# Side-chain substitutions in a minibinder against a putative pterin-4-alpha-carbinolamine dehydratase

The starting design is a helical minibinder of 81 residues, modelled against a putative pterin-4-alpha-carbinolamine dehydratase from Verrucomicrobiota. All structures and outcomes described here are computed predictions, plausible but untested by experiment.

Target sequence: MTTPLDSETIANALETLNGWDHRENKLSRQYVFDSFSAAIGCIVQMAFACEQANHHPEIYQVYNRLKIDLTTHDAGCQVTQKDLDLARAIEAVAQKQATA

Starting design: MSKAKILKIIAKFLWKAVKQAKEKGLNLEDVLEEVYEEVKSQIKESPQLSKKERKEYVKALRELFEALAKENNLKIKFDWD

In silico complex, binder last:
């Protein structure tokens, strides 16, 4: 059962997720990479993490930049623990590769 | 998500990368070779995949890149390793 988190819980969690924001009922993060290939490679690693979690972000890619948005549709398009958990997994993959 | 879904995601962003490379006037052969090697490396390093799965993904990746190279009239050979 997926339960929306309150704003205080989300804010506390984001203190250890530098670069992630909570706005418009989603968690959002932008990454910059050194190249097209680095951005695409990171998307591949994110896809494996998403498959393992059975949860998926919206990914927007332009050149060497990615924007990641996370929300839980089953919870009325609100942020849940699934979103926080996946954000942590994405950050772990992306921070090894991104320049910003 | 199934293996087919992951490959569809790779294909989506790969075709997008080609379009973006053309818009910037980049050498498409160089871009494809670089992206292929990066994605292959990411598959080989993924802890979520067994050794057999890694080989299956690399085979599918090569076929995908060969198709994309053909679509763009490029003569590129992509290594399995």
């Amino acid at each position: 059962m997926t339960t929306p988190l309150d704003s205080e819980t989300i804010a506390n969690a984001l203190e250890t997720l530098n670069g992630w924001d909570h706005r418009e009922n989603k968690l959002s993060r932008q990454y910059v990479f050194d190249s097209f290939s680095a951005a695409i490679g990171c998307i591949v690693q994110m896809a494996f993490a998403c498959e393992q979690a059975n949860h998926h972000p919206e990914i927007y890619q332009v050149y060497n930049r990615l924007k990641i948005d996370l929300t839980t549709h089953d919870a009325g398009c609100q942020v849940t623990q699934k979103d926080l958990d996946l954000a942590r997994a994405i950050e772990a993959v992306a921070q090894k590769q991104a320049t910003a | 998500m199934s293996k087919a879904k992951i490959l569809k995601i790779i294909a989506k962003f790969l075709w997008k990368a080609v379009k973006q490379a053309k818009e910037k006037g980049l050498n498409l052969e160089d871009v494809l070779e670089e992206v292929y090697e990066e994605v292959k490396s990411q598959i080989k390093e993924s802890p979520q995949l067994s050794k057999k799965e890694r080989k299956e993904y690399v085979k599918a990746l090569r076929e995908l890149f060969e198709a994309l190279a053909k679509e763009n009239n490029l003569k590129i050979k992509f290594d399995w390793d």

The binder lays its first two helices along a largely nonpolar target helix. On binder helix 1, I6, I9, I10, F13 and A17 cover a stretch running from target I40 to E51, while Q20 hydrogen-bonds to target Q61 and Y63. From helix 2, V35, E38, V39 and Q42 meet the surface between target S37 and Q45. Binder S46, L49 and Y57 gather around target F48.

Each candidate is made from, and compared with, the baseline, meaning the best design so far. Target residues are identified as such throughout, and all others belong to the binder.

## 1. Q42V

Q42V, in helix 2, is predicted to strengthen binding and gives a new baseline. The glutamine lies against target G41 and Q45 and hydrogen-bonds to target Q45 and Q97. Valine gives up those bonds, keeps the packing and adds target V44. A compact nonpolar group seems to suit this spot better than a long polar one.

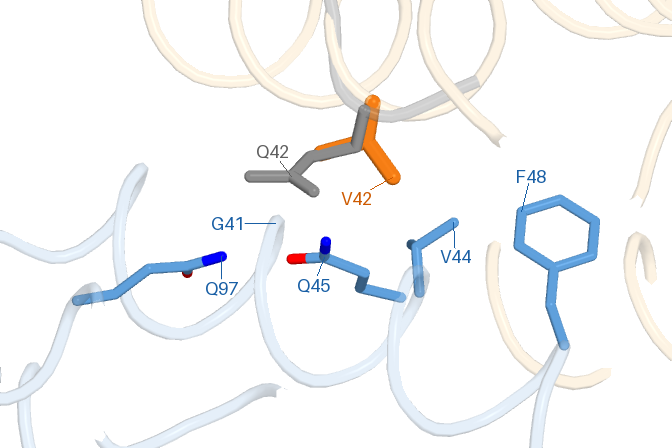
Q42V, with the old side chain in gray, the new in orange, and target G41, V44, Q45, F48 and Q97 in blue. Each close-up shows one of several predicted models, with close polar atoms joined by dashes; the text counts only contacts that most of the models share.

## 2. V42L

At the same position, V42L is predicted to weaken binding greatly, so valine stays. Leucine still meets target G41 and Q45 but loses target V44, and binder S46 and Q48 come away from target F48. Both side chains are nonpolar, which points to size or shape as the cause.

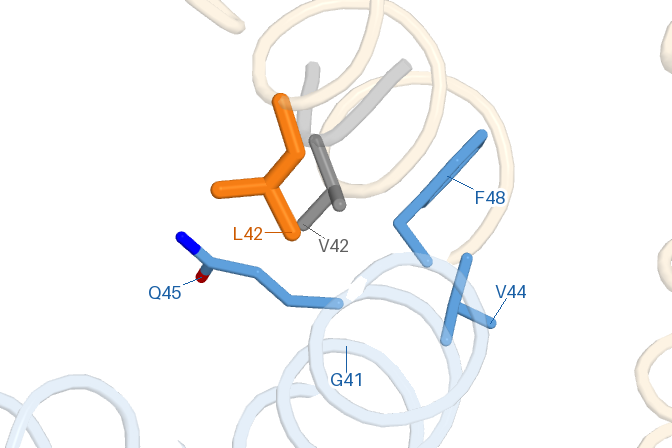
V42L beside target G41, V44, Q45 and F48.

## 3. E34Q and L49M

This candidate pairs E34Q in helix 2 with L49M in the following loop. Predicted binding is much weaker, and neither is kept. Position 34 still only grazes target S37, and methionine, like leucine, rests on target F48. Binder Q48 gains a hydrogen bond to target Q52, but it and S46 lose target F48, suggesting a poorer fit of the loop around the ring.

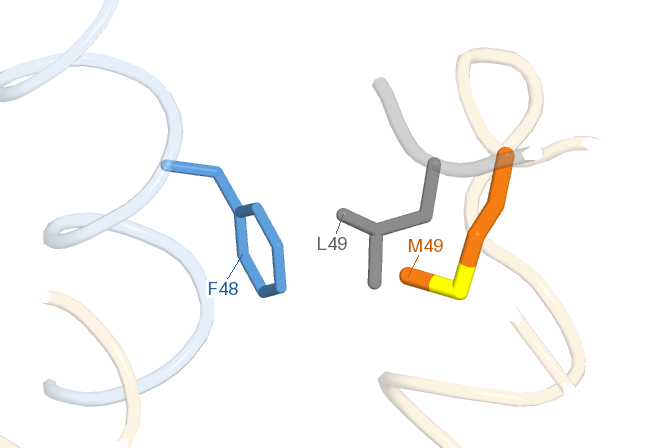
L49M beside target F48.

## 4. M1Y and V35N

Together, M1Y at the N-terminus and V35N in helix 2 are predicted to weaken binding sharply, leaving the baseline in place. Tyrosine keeps target E51 but trades target F48 for Q52. Asparagine keeps target S37 but loses target I40, and binder S46 also leaves target F48. Either substitution could be responsible, since each gives up a nonpolar contact.

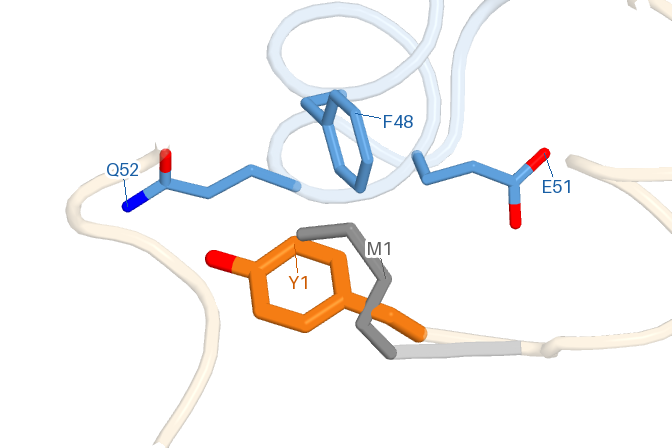
M1Y with target F48, E51 and Q52.

## 5. Y57R

A large loss of predicted binding follows Y57R in helix 3, and the candidate is discarded. Tyrosine sits against target F48, whereas arginine finds no lasting partner on the target. Farther off, Q20 loses its contact with target V62 and its hydrogen bond to the backbone of target Q61. A flexible, charged chain is probably a poor replacement for one aromatic ring meeting another.

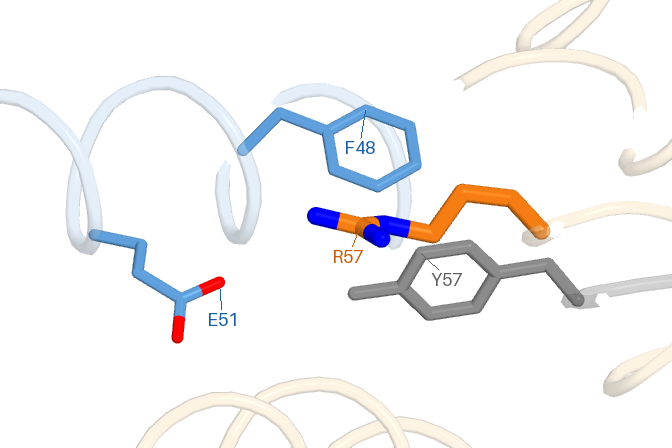
Y57R with target F48 and E51.

## 6. S46A and Q48L

The loop substitutions S46A and Q48L leave predicted binding about the same and are not adopted. Alanine only brushes target F48, where serine made fuller contact, and position 48 shifts from target F48 to Q52. The loop appears to tolerate some rearrangement, so losing these two contacts need not be costly in itself.

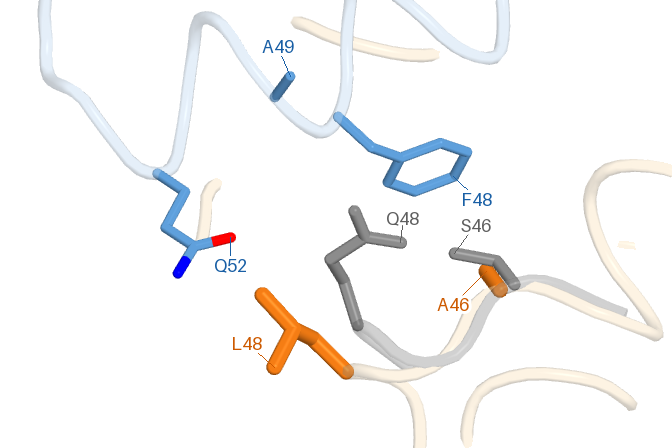
S46A and Q48L with target F48, A49 and Q52.

## 7. K5R and A17V

In helix 1, K5R and A17V are predicted to strengthen binding, and both enter the baseline. Arginine keeps lysine's contact with target E51, adds a salt bridge to it and reaches target H56. Valine settles against target F36 and I40, which alanine scarcely reached. Binder E23 also gains a hydrogen bond to target Y63, and binder I43 meets target F48. Charge pairing and fuller nonpolar packing may both help, but their shares cannot be separated.

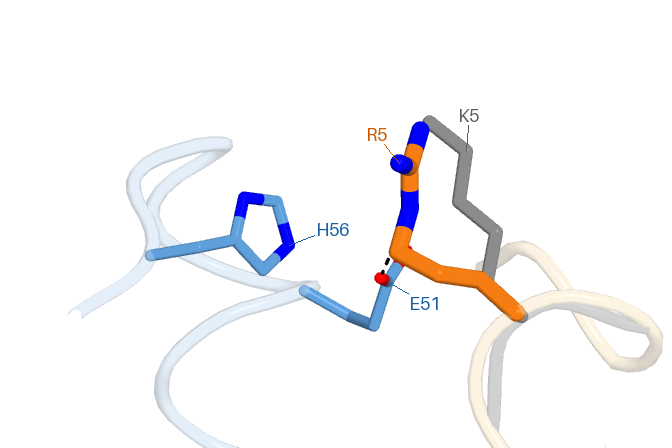
K5R with target E51 and H56.

## 8. S46E and W80V

Combining S46E in the loop with W80V near the C-terminus is predicted to strengthen binding, and the pair is carried forward. Glutamate lies on target F48 as serine did, while position 80 has no stable target contact in either form. The gain appears at binder Q48, which now hydrogen-bonds to target Q52 and the backbone of target F48. The benefit may therefore be indirect, and could stem from either substitution.

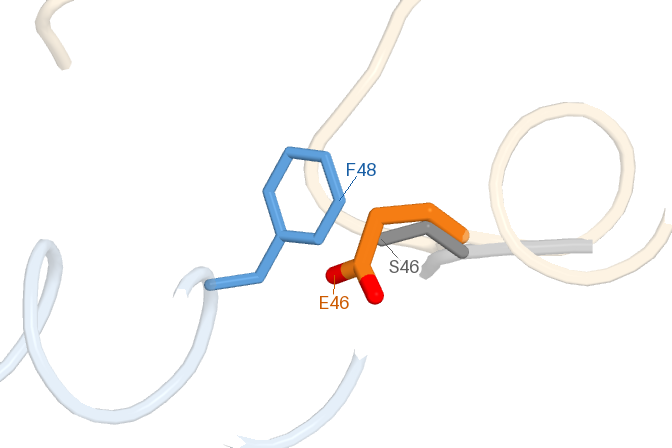
S46E beside target F48.

## 9. K24R and E46D

With K24R in helix 1 and E46D in the loop, predicted binding falls steeply, so the baseline stands. Beforehand, K24 rests on target Y63 and E46 on target F48. Afterwards the binder cannot be placed reliably, leaving no contacts to explain the loss. Preserving charge evidently does not guarantee a preserved interface.

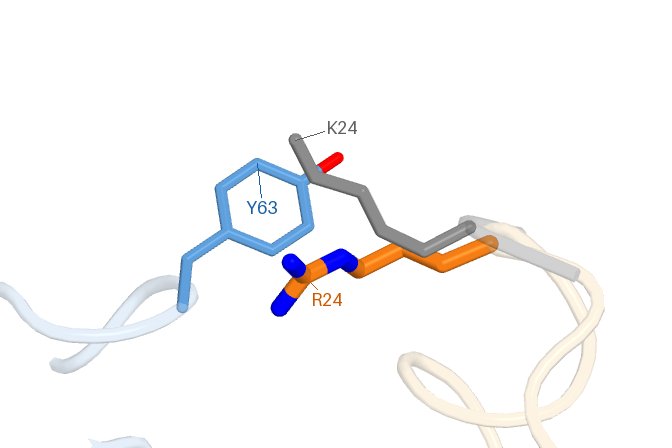
K24R beside target Y63.

## 10. E34D

E34D, in helix 2, makes no appreciable difference to predicted binding and is not retained. Both acidic side chains merely skim target S37, consistent with a peripheral position where a shorter chain costs little.

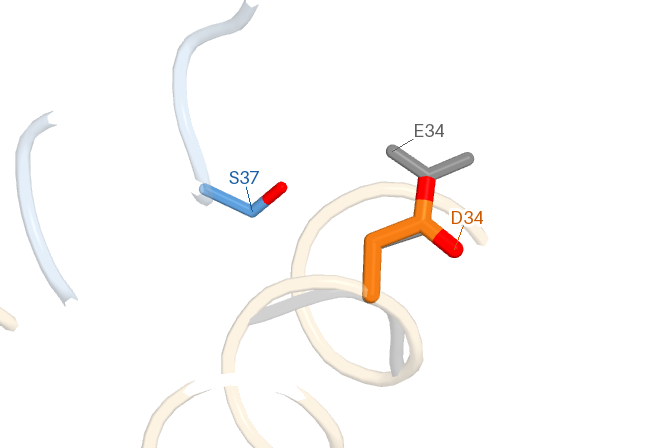
E34D beside target S37.

## 11. E34D and E38A

When E34D is joined by E38A, one helical turn along, predicted binding is essentially unchanged, and the baseline stays. Position 34 remains at the fringe of target S37, and alanine contacts that serine as E38 did. The carboxylate at position 38 thus seems dispensable.

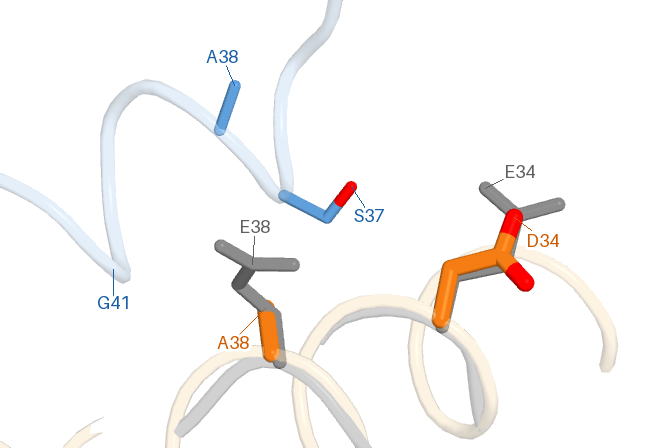
E34D and E38A with target S37, A38 and G41.

## 12. I6F and E34K

The candidate carrying I6F in helix 1 and E34K in helix 2 is predicted to weaken binding and is set aside. Isoleucine spans target A47, F48 and E51, but phenylalanine retains only target F48. Although M1 picks up target A47, I9 loses it, and V17 loses target F36. Position 34 still hardly reaches target S37. The bulky ring may displace helix 1, though the charge reversal could also contribute.

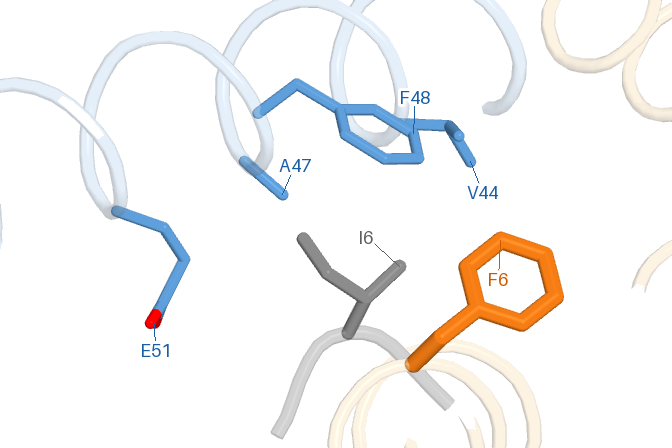
I6F with target V44, A47, F48 and E51.

## 13. I9Q and K16E

Predicted binding holds roughly level under I9Q and K16E, both in helix 1, and neither is taken forward. Glutamine replaces isoleucine's packing against target A47 with glancing contacts to target I43, A47 and I59. Position 16 only brushes target Q61 with either charge. Neither position appears to be a main anchor.

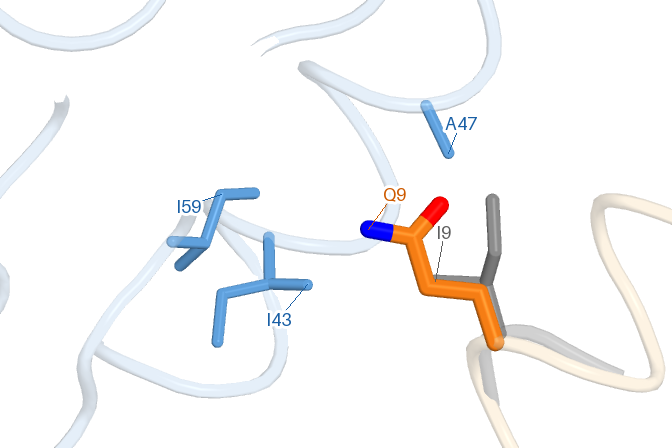
I9Q with target I43, A47 and I59.

## 14. L74V

L74V, in a loop toward the C-terminus, is predicted to leave binding much as it is, and the baseline keeps leucine. Neither side chain holds a contact with the target, which fits the neutral result.

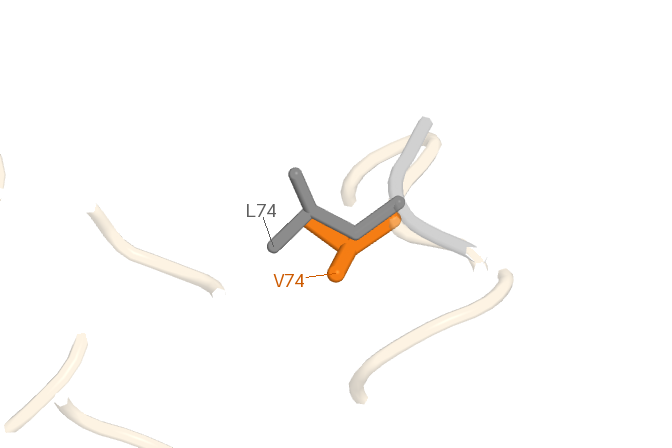
L74V, with no target residue near enough to be drawn.

## 15. V39F and E46L

V39F in helix 2 and E46L in the loop are predicted to weaken binding severely, and both are dropped. Valine touches only target V44, while phenylalanine also reaches target I40 and G41. Leucine stays on target F48. Contacts appear elsewhere, including a hydrogen bond from R5 to target H56, but L26 loses target F36, V35 loses target I40, and Q48 loses its bond to the backbone of target F48. The larger ring may gain its contacts at its neighbours' expense, although E46L could share the blame.

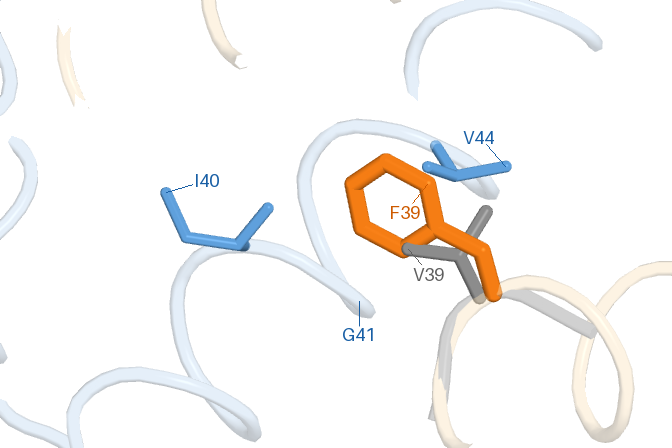
V39F with target I40, G41 and V44.

## 16. I10Q and Q48E

Introducing I10Q in helix 1 with Q48E in the loop makes predicted binding far weaker, and the baseline is retained. In the baseline, I10 lies against target V44 and Q48 hydrogen-bonds to target Q52 and the backbone of target F48. The candidate has no trustworthy bound arrangement, so any explanation rests on chemistry alone: glutamine brings a polar group to a nonpolar surface, and glutamate lacks the amide's hydrogen-bond donor.

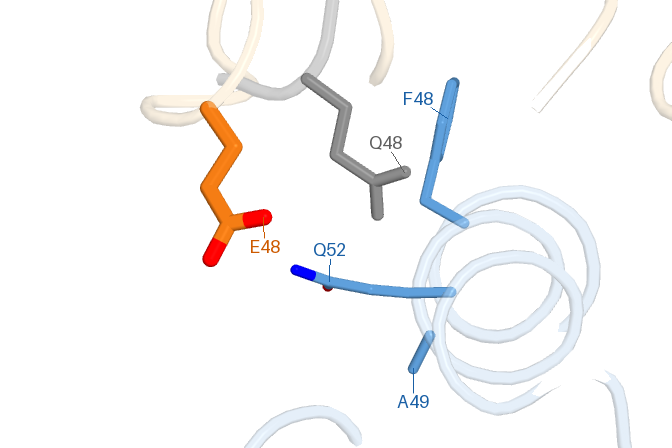
Q48E with target F48, A49 and Q52.

## 17. E38F

On its own, E38F in helix 2 is predicted to weaken binding, so glutamate remains. Phenylalanine keeps target S37 and adds target A38, and these contacts do not explain the loss. Since alanine appears tolerated here, the ring's bulk is a likelier cause than the missing charge.

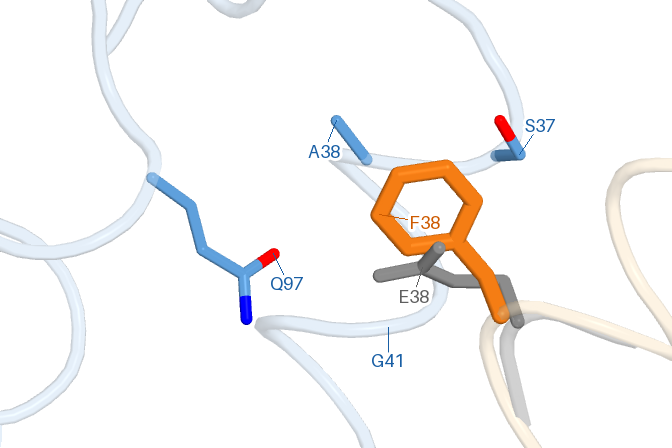
E38F with target S37, A38, G41 and Q97.

## 18. M1Y and V42F

Pairing M1Y at the N-terminus with V42F in helix 2 is predicted to weaken binding greatly, and the baseline is unchanged. Tyrosine keeps target E51 but again loses target F48. Phenylalanine holds target V44 and Q45 while exchanging target G41 for F48. This agrees with a preference for a small residue at position 42, though M1Y is never tested alone and may contribute.

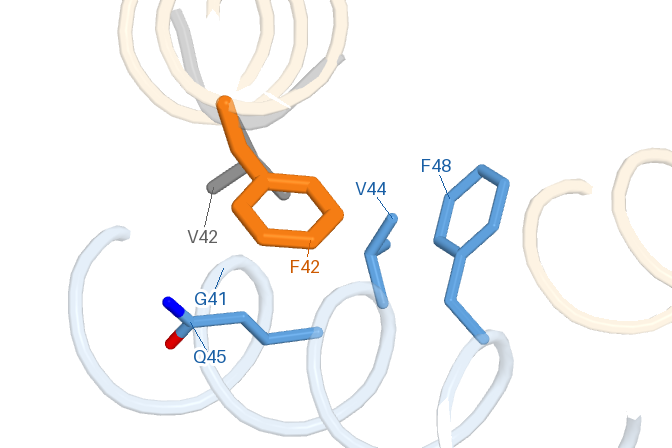
V42F with target G41, V44, Q45 and F48.

## The final design and what the target favors

The best design is candidate 8, which carries K5R, A17V, Q42V, S46E and W80V and is predicted to bind far more strongly than the starting design.

Final design: MSKARILKIIAKFLWKVVKQAKEKGLNLEDVLEEVYEEVKSVIKEEPQLSKKERKEYVKALRELFEALAKENNLKIKFDVD

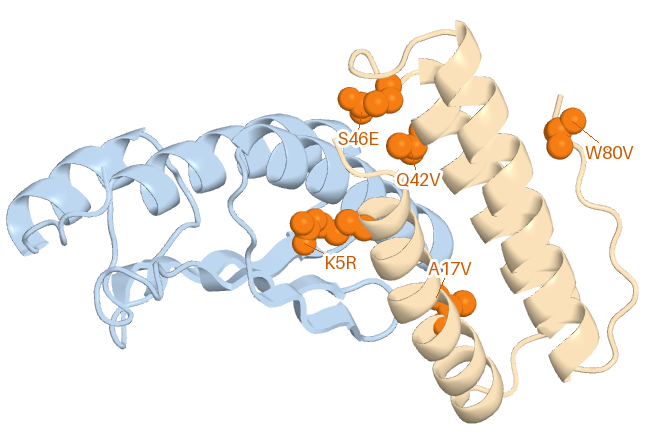
The final complex, with the target in pale blue, the binder in pale orange and the side chains that differ from the start as orange spheres.

The predictions favor compact nonpolar side chains along the target helix. I6, I10, V17, V35, V39 and V42 cover the surface from target F36 to F48, with F13 against target I43 and I59. The clearest evidence is for valine at position 42, facing target G41 and V44, and for tyrosine over arginine at position 57, which joins M1, E46 and L49 around target F48.

Polar contacts border this core in the favored design. R5 pairs with target E51, Q48 hydrogen-bonds to target Q52 and the backbone of target F48, and Q20 and E23 bond to the segment from target Q61 to Y63. None of these is tested in isolation. Positions 9, 16, 34 and 74 appear more forgiving, and position 38 accepts alanine.

The predictions disfavor larger side chains at position 42 and an aromatic ring at 38. Paired substitutions also caution, less conclusively, against aromatic residues at 1, 6 and 39 and polar ones at 10 and 35. On this surface, a close fit is favored over added bulk.